# Design review: a minibinder against a GNAT family N-acetyltransferase

The target was a GNAT family N-acetyltransferase from Bacillaceae.

Target sequence: MTVAIRPVEIRDAAALHRIYIQEDVLPYMVFLPSMRPEAVENRLRNLGPQEYEFVAELDGKVAGFIGMSQGQGRRSHRGDLFIGVDSARHGSGIGSALLTKMLDLADNWLMLERIELGVLATNPKAKALYERFGFVEEGVRRGSLKADGSFVDEIMMARLRPGGLLTR

Starting binder: SLSPQERGQAAYNFVNYYARNSPSGEVPTDEQIEAFLKAVDDGIPEARKIYEYMREHGDAATDEEYEALRKQ

The predicted pose of the binder on its target:
Amino acid sequence: MTVAIRPVEIRDAAALHRIYIQEDVLPYMVFLPSMRPEAVENRLRNLGPQEYEFVAELDGKVAGFIGMSQGQGRRSHRGDLFIGVDSARHGSGIGSALLTKMLDLADNWLMLERIELGVLATNPKAKALYERFGFVEEGVRRGSLKADGSFVDEIMMARLRPGGLLTR
Amino acid sequence: SLSPQERGQAAYNFVNYYARNSPSGEVPTDEQIEAFLKAVDDGIPEARKIYEYMREHGDAATDEEYEALRKQ
């Protein structure tokens, strides 16, 4: 499987929207099933200088994405991360490749000390991916999101920079 | 036996190594990554050598250095 990882471009909006609304992806996102492609395009146009996003291409087609927002001021050593993979490609290593790329940026270029994320309690595969890359559970936000007529807990996880100031 | 931090670093280094040593820049599957991590945890000598080398040199290890180590 040949994967090329590159910075996101505005032209990726339609492909990202297609992934966001998949039945096996959407429940784990904060988006509603009515989300329009224009909302994705507008988000990409408005990415700030401390927002970083890559896409993974498989045979020239977008198959996944990863994003990170760097904190401000007293939180400038922190990143907040999200990832998504085309449901047809789960388990194939695309999520791991995307995460490896973003962690390189975070550790070696931005030199962030902490990366954090929320994973829905109903998404054990994503949790396993994060654990594989050194993320550790730090707590649960009970009833954090609405989903399917009910509420879902969000597991808060974080990873500290290897050899960094917080791991000493 | 690996701490979460050590395990994460091992996974990170393995993905970079696999892609670098793939003829077409392929990436490892989740199963392949888990197999490597398990081999390191189980103390398999070749896996431990790869893990220790990458820990000392990070993902900056040259293909020549890695191949020499793997053949030991």

All structures and binding outcomes here were predicted by computer rather than measured.

## 1. Q5R, R7E, P28G

Binder Q5 rested against target T167, while R7 grazed target R132 and the loop residue P28 grazed target S92 and G93. The predicted effect was strongly negative, so the starting binder remained the working design. The mutant could not be placed reliably. Glycine may have loosened the loop, but the mutations were not tested separately.

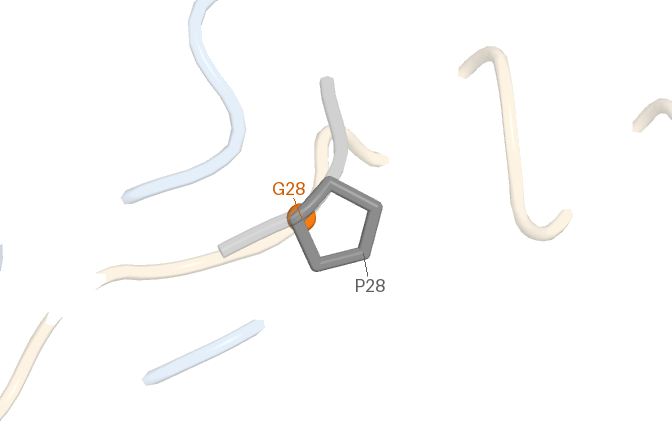
P28G is overlaid on the earlier design's pose, with the old residue gray and the new orange; target residues, blue in close-ups, are too distant to appear here. These views use one predicted model apiece and draw its polar contacts as dashes; the text counts only contacts that most of the models share.

## 2. A11V, S24Q, I33Y

Binder A11 sat against target R132 and F133, I33 also met R132, and S24 brushed target T2. These mutations were predicted to destabilize the complex severely, leaving its geometry uncertain. Enlarging both side chains around target R132 may have crowded it.

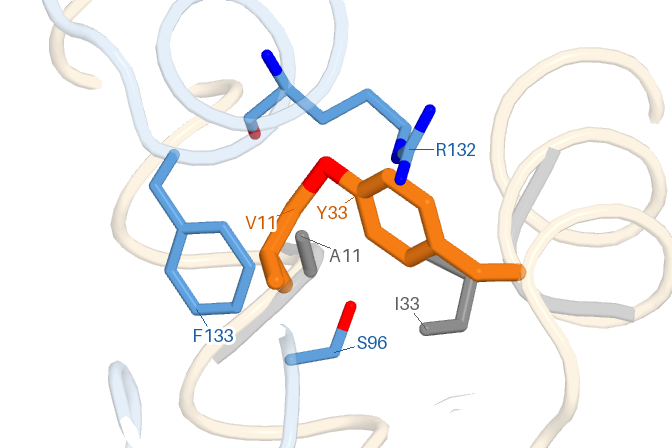
A11V and I33Y are shown with target S96, R132 and F133.

## 3. S24T, E26I, L37A

In the binder's loop, S24 lay at the edge of target T2 and E26 touched target M1; in helix 2, L37 leaned on target R132. The prediction was sharply negative, with no dependable binding mode. Shortening leucine to alanine could have removed support for the arginine's hydrocarbon stem.

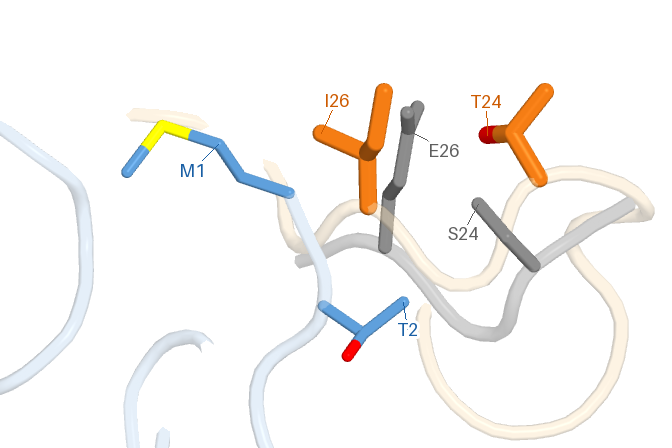
S24T and E26I appear beside target M1 and T2.

## 4. R7L, V27Y, D30N

Binder R7 skimmed target R132, and V27 nestled against target V3 and A97. D30 formed a salt bridge with target R132, a hydrogen bond to target S96 and a backbone-to-backbone hydrogen bond with target G91. A large destabilization was predicted, and the new contacts were unresolved. Both the lost charge at position 30 and tyrosine's bulk at 27 were plausible causes.

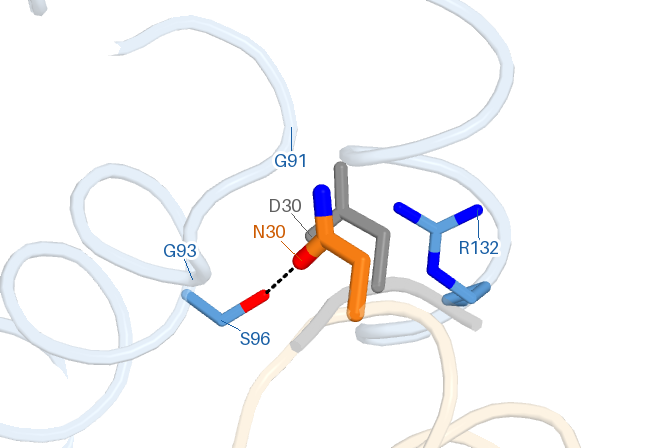
D30N is shown with target G91, G93, S96 and R132.

## 5. Q5E, V15A, S24N

Binder Q5 contacted target T167, V15 lay against target T100 and F133, and S24 just reached target T2. The predicted effect was heavily negative. No trustworthy arrangement emerged, though alanine may have been too short to cover the surface that valine had occupied.

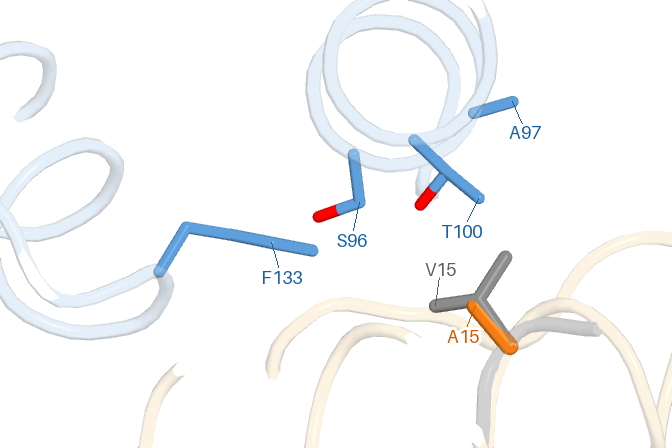
V15A appears with target S96, A97, T100 and F133.

## 6. R7N, G8L, Y12H

Binder Y12 lay across target T100, L103 and D104, hydrogen bonding to D104. R7 grazed target R132, and G8 lightly met target R132, F133 and G134. This mutant was predicted to destabilize the complex greatly and had no clear placement. Histidine probably lacked tyrosine's reach, and leucine may not have fitted where glycine had been.

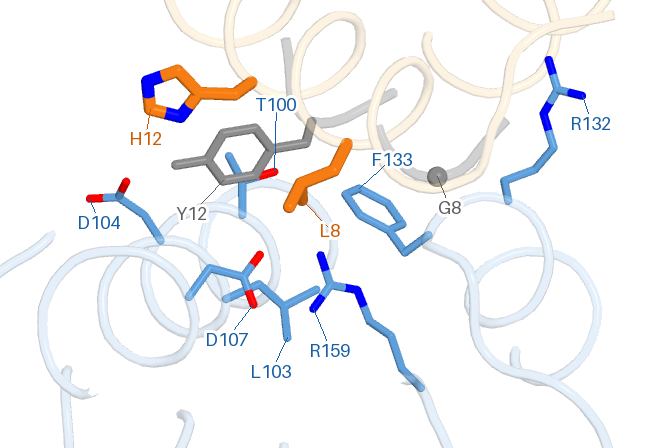
Y12H and G8L are shown among target residues including T100, L103, D104 and F133.

## 7. R7Q, A11L, E26Q

Binder A11 was tucked against target R132 and F133, R7 marginally touched R132, and E26 met target M1. The predicted effect was again strongly negative, and the interface could not be defined. As with valine in mutant 2, a larger side chain at position 11 may have lacked room.

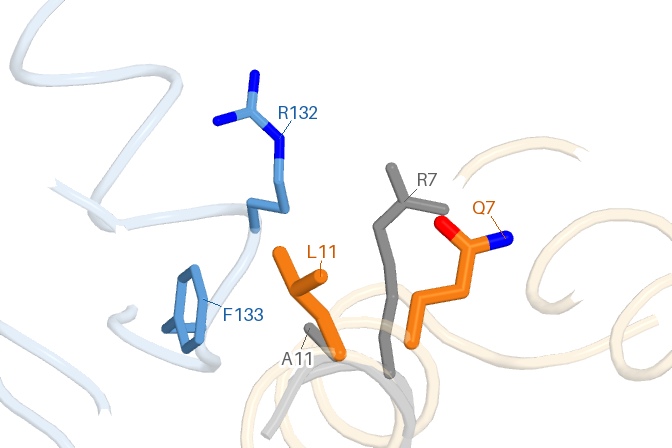
A11L and R7Q are overlaid on the earlier design's pose beside target R132 and F133.

## 8. V15A, S24D, I50A

Binder V15 touched target T100 and F133, and S24 brushed target T2; I50, in helix 3, had no lasting target contact. Severe destabilization was predicted, without a reliable structure. The recurrence of V15A cast suspicion on it, although both mutants also changed S24, and I50A might have weakened the binder's fold.

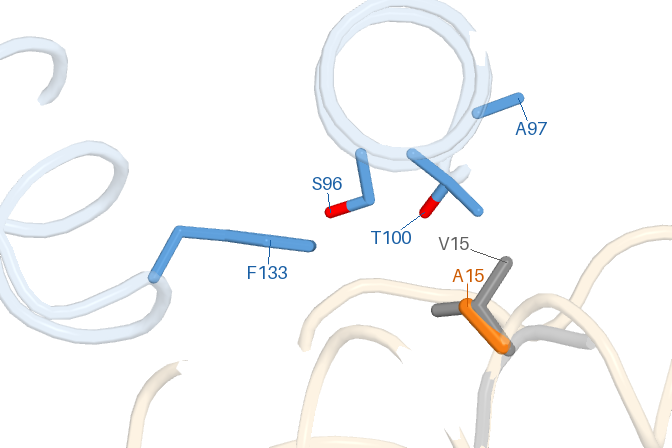
V15A is drawn against target S96, A97, T100 and F133.

## 9. R7V, Y12L, E26Q

Binder Y12 covered target T100 and L103 and hydrogen bonded to target D104, while R7 skimmed target R132 and E26 touched target M1. The prediction was markedly negative by a wide margin, and the binder's position was unclear. Leucine could not supply tyrosine's hydrogen bond, suggesting that hydrophobicity alone was insufficient there.

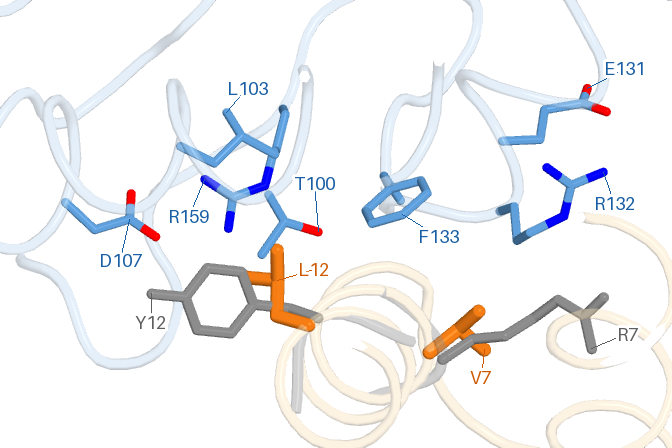
Y12L and R7V appear with target residues including T100, L103, E131 and R132.

## 10. Q9F, Y12D, P28Y

Binder Q9 rested on target P162, Y12 spanned target T100, L103 and D104, and P28 grazed target S92 and G93. The mutations were predicted to destabilize the complex heavily. No contacts could be trusted, but aspartate would have removed the ring and brought a like charge toward target D104.

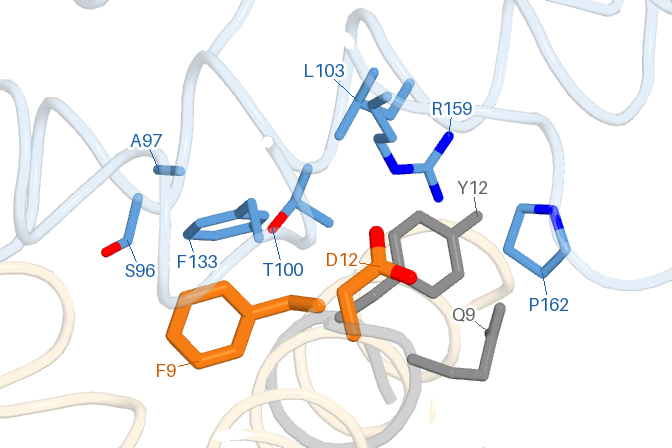
Y12D and Q9F are shown with target residues including T100, L103 and P162.

## 11. A11S, A19V, E34D

Binder A11 contacted target R132 and F133, E34 lay against R132 in a salt bridge, and A19 had no persistent target contact. The predicted effect was positive, and this mutant became the working design.

S11 kept alanine's contacts and added a hydrogen bond to the backbone of target R132. The shorter D34 retained the salt bridge without the packing, and V19 stayed off the interface. Elsewhere, binder V27 gained contact with target G93, while V15 lost target F133. Serine may have helped by offering a hydroxyl with little added bulk, though its contribution was not isolated.

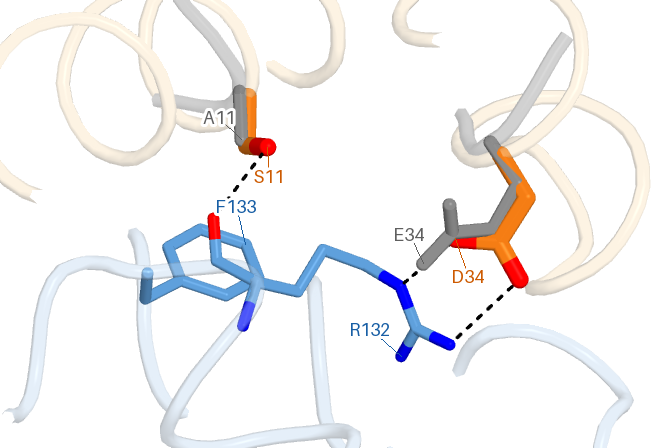
A11S and E34D are shown with target R132 and F133.

## 12. Q5R, T29N, D30Y

In the new working design, Q5 lightly touched target P162, G163 and T167, T29 met target S92, and D30 engaged target G91 and R132. A large negative effect was predicted, with no settled binding mode. Tyrosine could not preserve D30's salt bridge and may have crowded the target loop.

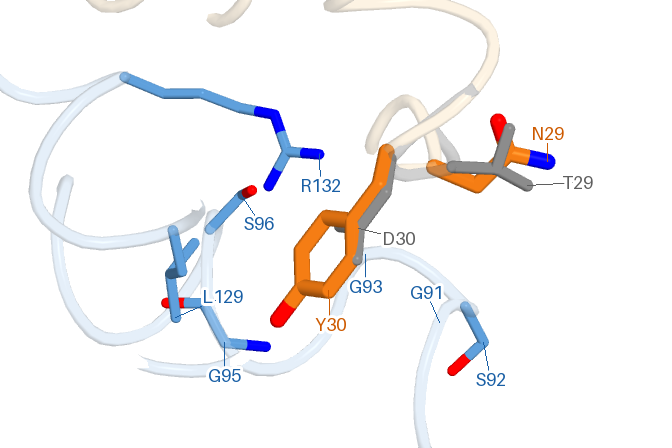
D30Y and T29N appear with target residues including G91, S92, S96 and R132.

## 13. E26M, P28Y, D30T

Binder E26 hydrogen bonded to the backbone of target M1, P28 brushed target S92 and G93, and D30 linked target G91 and R132. This set was predicted to destabilize the complex severely. Its geometry was uncertain, but another neutral replacement at position 30, this time a small one, suggested that charge mattered.

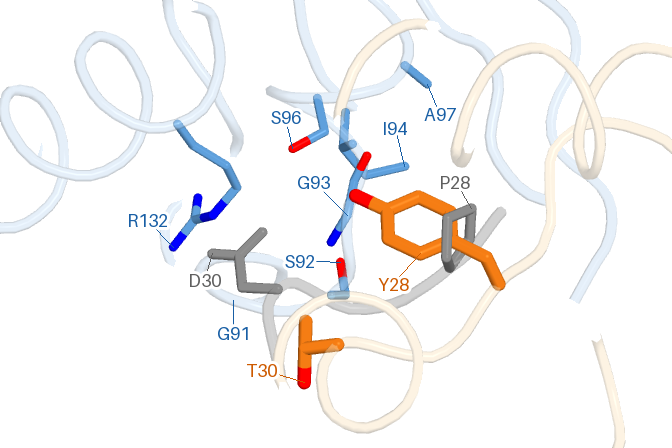
D30T and P28Y are overlaid on the earlier design's pose near target residues including G91, S92, G93 and R132.

## 14. R7N, S11Y, Y12H

Binder S11 and Y12 hydrogen bonded to the target's R132 backbone and D104, respectively, while R7 grazed target E131 and R132. The predicted effect was strongly negative, and the mutant could not be positioned with confidence. A bulky ring at 11 and a shorter one at 12 may have disrupted both bonds.

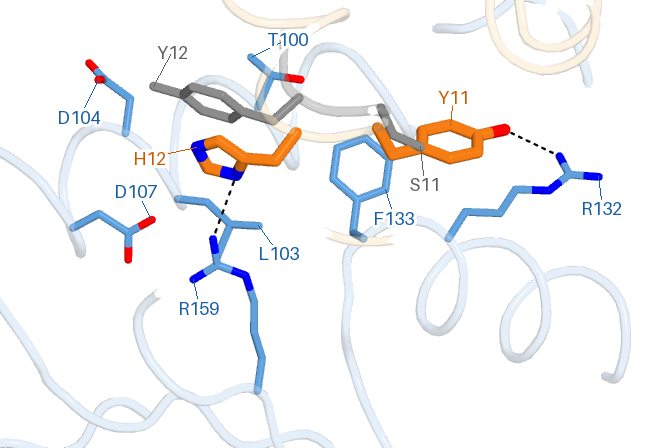
Y12H and S11Y are shown with target residues including T100, D104, R132 and F133.

## 15. Q5V, N16Q, T29H

Binder Q5 skimmed target P162, G163 and T167, N16 just reached target T100, and T29 rested on target S92. A large destabilization was predicted.

Yet V5 settled against target P162 and T167, Q16 met target T100, and H29 kept target S92. Binder S24 lost a backbone hydrogen bond to target T2, perhaps reflecting a shifted loop, but the contacts did not readily explain so large a drop.

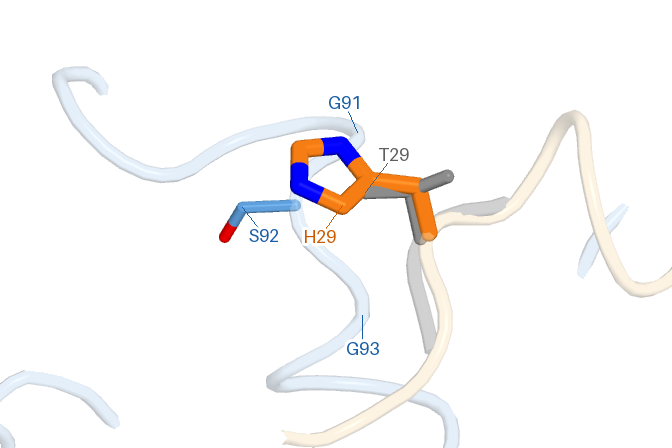
T29H appears beside target G91, S92 and G93.

## 16. Q5E, R7H, V15M

Binder V15 contacted target T100; Q5 only brushed target P162, G163 and T167, as R7 did target E131 and R132. The predicted effect was negative, though less severe than for the preceding mutant, and the working design stood.

M15 spread over target S96, A97 and T100, E5 met target T167, and H7 grazed target R132. The broader contact did not explain the loss; immobilizing flexible methionine may have cost more than it returned.

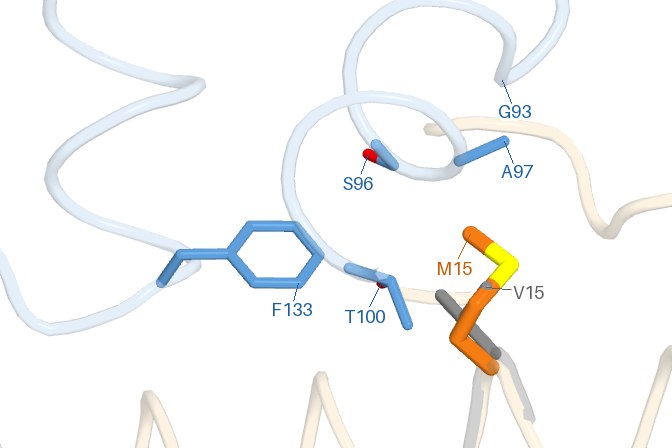
V15M is shown with target G93, S96, A97, T100 and F133.

## 17. Q9D, Y12H, D30H

Binder Q9 lightly touched target P162, Y12 lay across target T100, L103 and D104, and D30 held target G91 and R132. The mutant was predicted to destabilize the complex greatly and gave no credible placement. It probably weakened the aromatic contact and the salt bridge together.

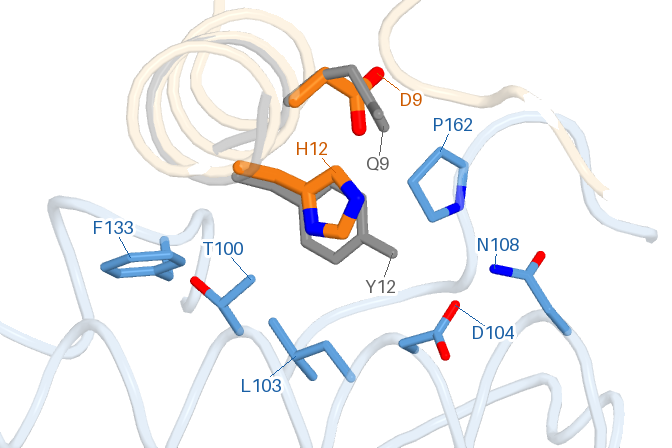
Y12H and Q9D are overlaid on the earlier design's pose with target residues including T100, L103, D104 and P162.

## 18. V27P, I33L, I44V

Binder V27 sat against target V3, G93 and A97, I33 met target R132, and I44 had no consistent target contact. The mutations were predicted to stabilize the complex, and all were carried into the working design.

P27 kept valine's contacts, L33 reached target F133 as well as R132, and V44 remained off the interface. Binder S24 exchanged its backbone hydrogen bond to target T2 for bonds to the backbones of target M1 and V3. Binder R7 now leaned on target R132, while S11 lost its packing there but kept its hydrogen bond. Proline may have stiffened the loop favorably, and leucine's branching may have suited target F133; neither was tested alone.

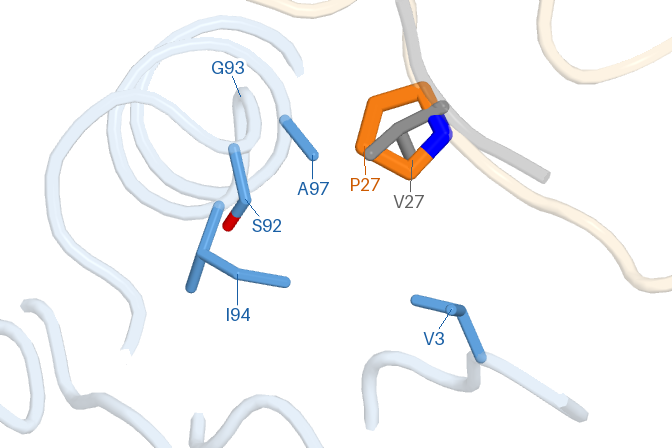
V27P is shown with target V3, S92, G93, I94 and A97.

## The resulting design

The best design was mutant 18, which combined A11S, A19V, V27P, I33L, E34D and I44V. It was predicted to form a far more stable complex than the starting binder, with a confidently modelled interface.

Final sequence: SLSPQERGQASYNFVNYYVRNSPSGEPPTDEQLDAFLKAVDDGVPEARKIYEYMREHGDAATDEEYEALRKQ

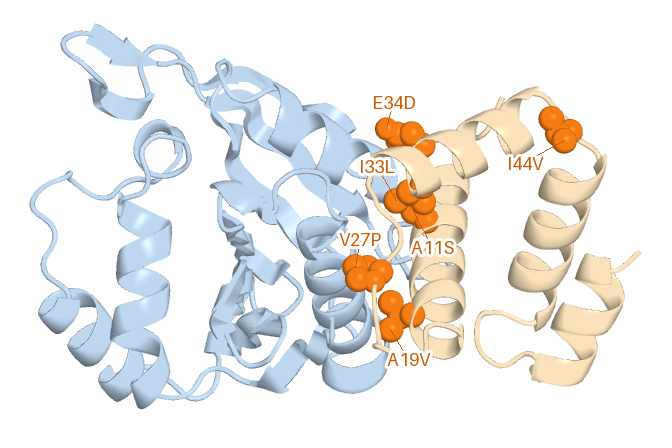
The whole final complex is shown with the target pale blue, the binder pale orange and side chains that differ from the start as orange spheres.

## What this target wants from a binder

Because mutations always came in groups, preferences at single positions remained inferences. The predictions favored surrounding target R132 with acidic and aliphatic side chains from binder helix 2: aspartates at 30 and 34 for salt bridges, and leucines at 33 and 37 for packing.

In helix 1, they favored a small hydrogen-bond donor at 11, facing the backbone of target R132; tyrosine at 12, covering target T100 and L103 and bonding to D104; and a compact valine at 15, against target S96 and T100. Binder P4, Q5 and R7 added contacts with target V136, T167 and R132, respectively. In the loop, they favored proline at 27 against target V3, G93 and A97, with S24 bonding to the target's N-terminal backbone and T29 beside target S92.

The predictions argued against enlarging binder position 11 beyond serine, replacing Y12 or V15, removing the charge of D30, or putting aromatic rings at 27–29 or 33. Extra packing alone did not ensure better predicted binding.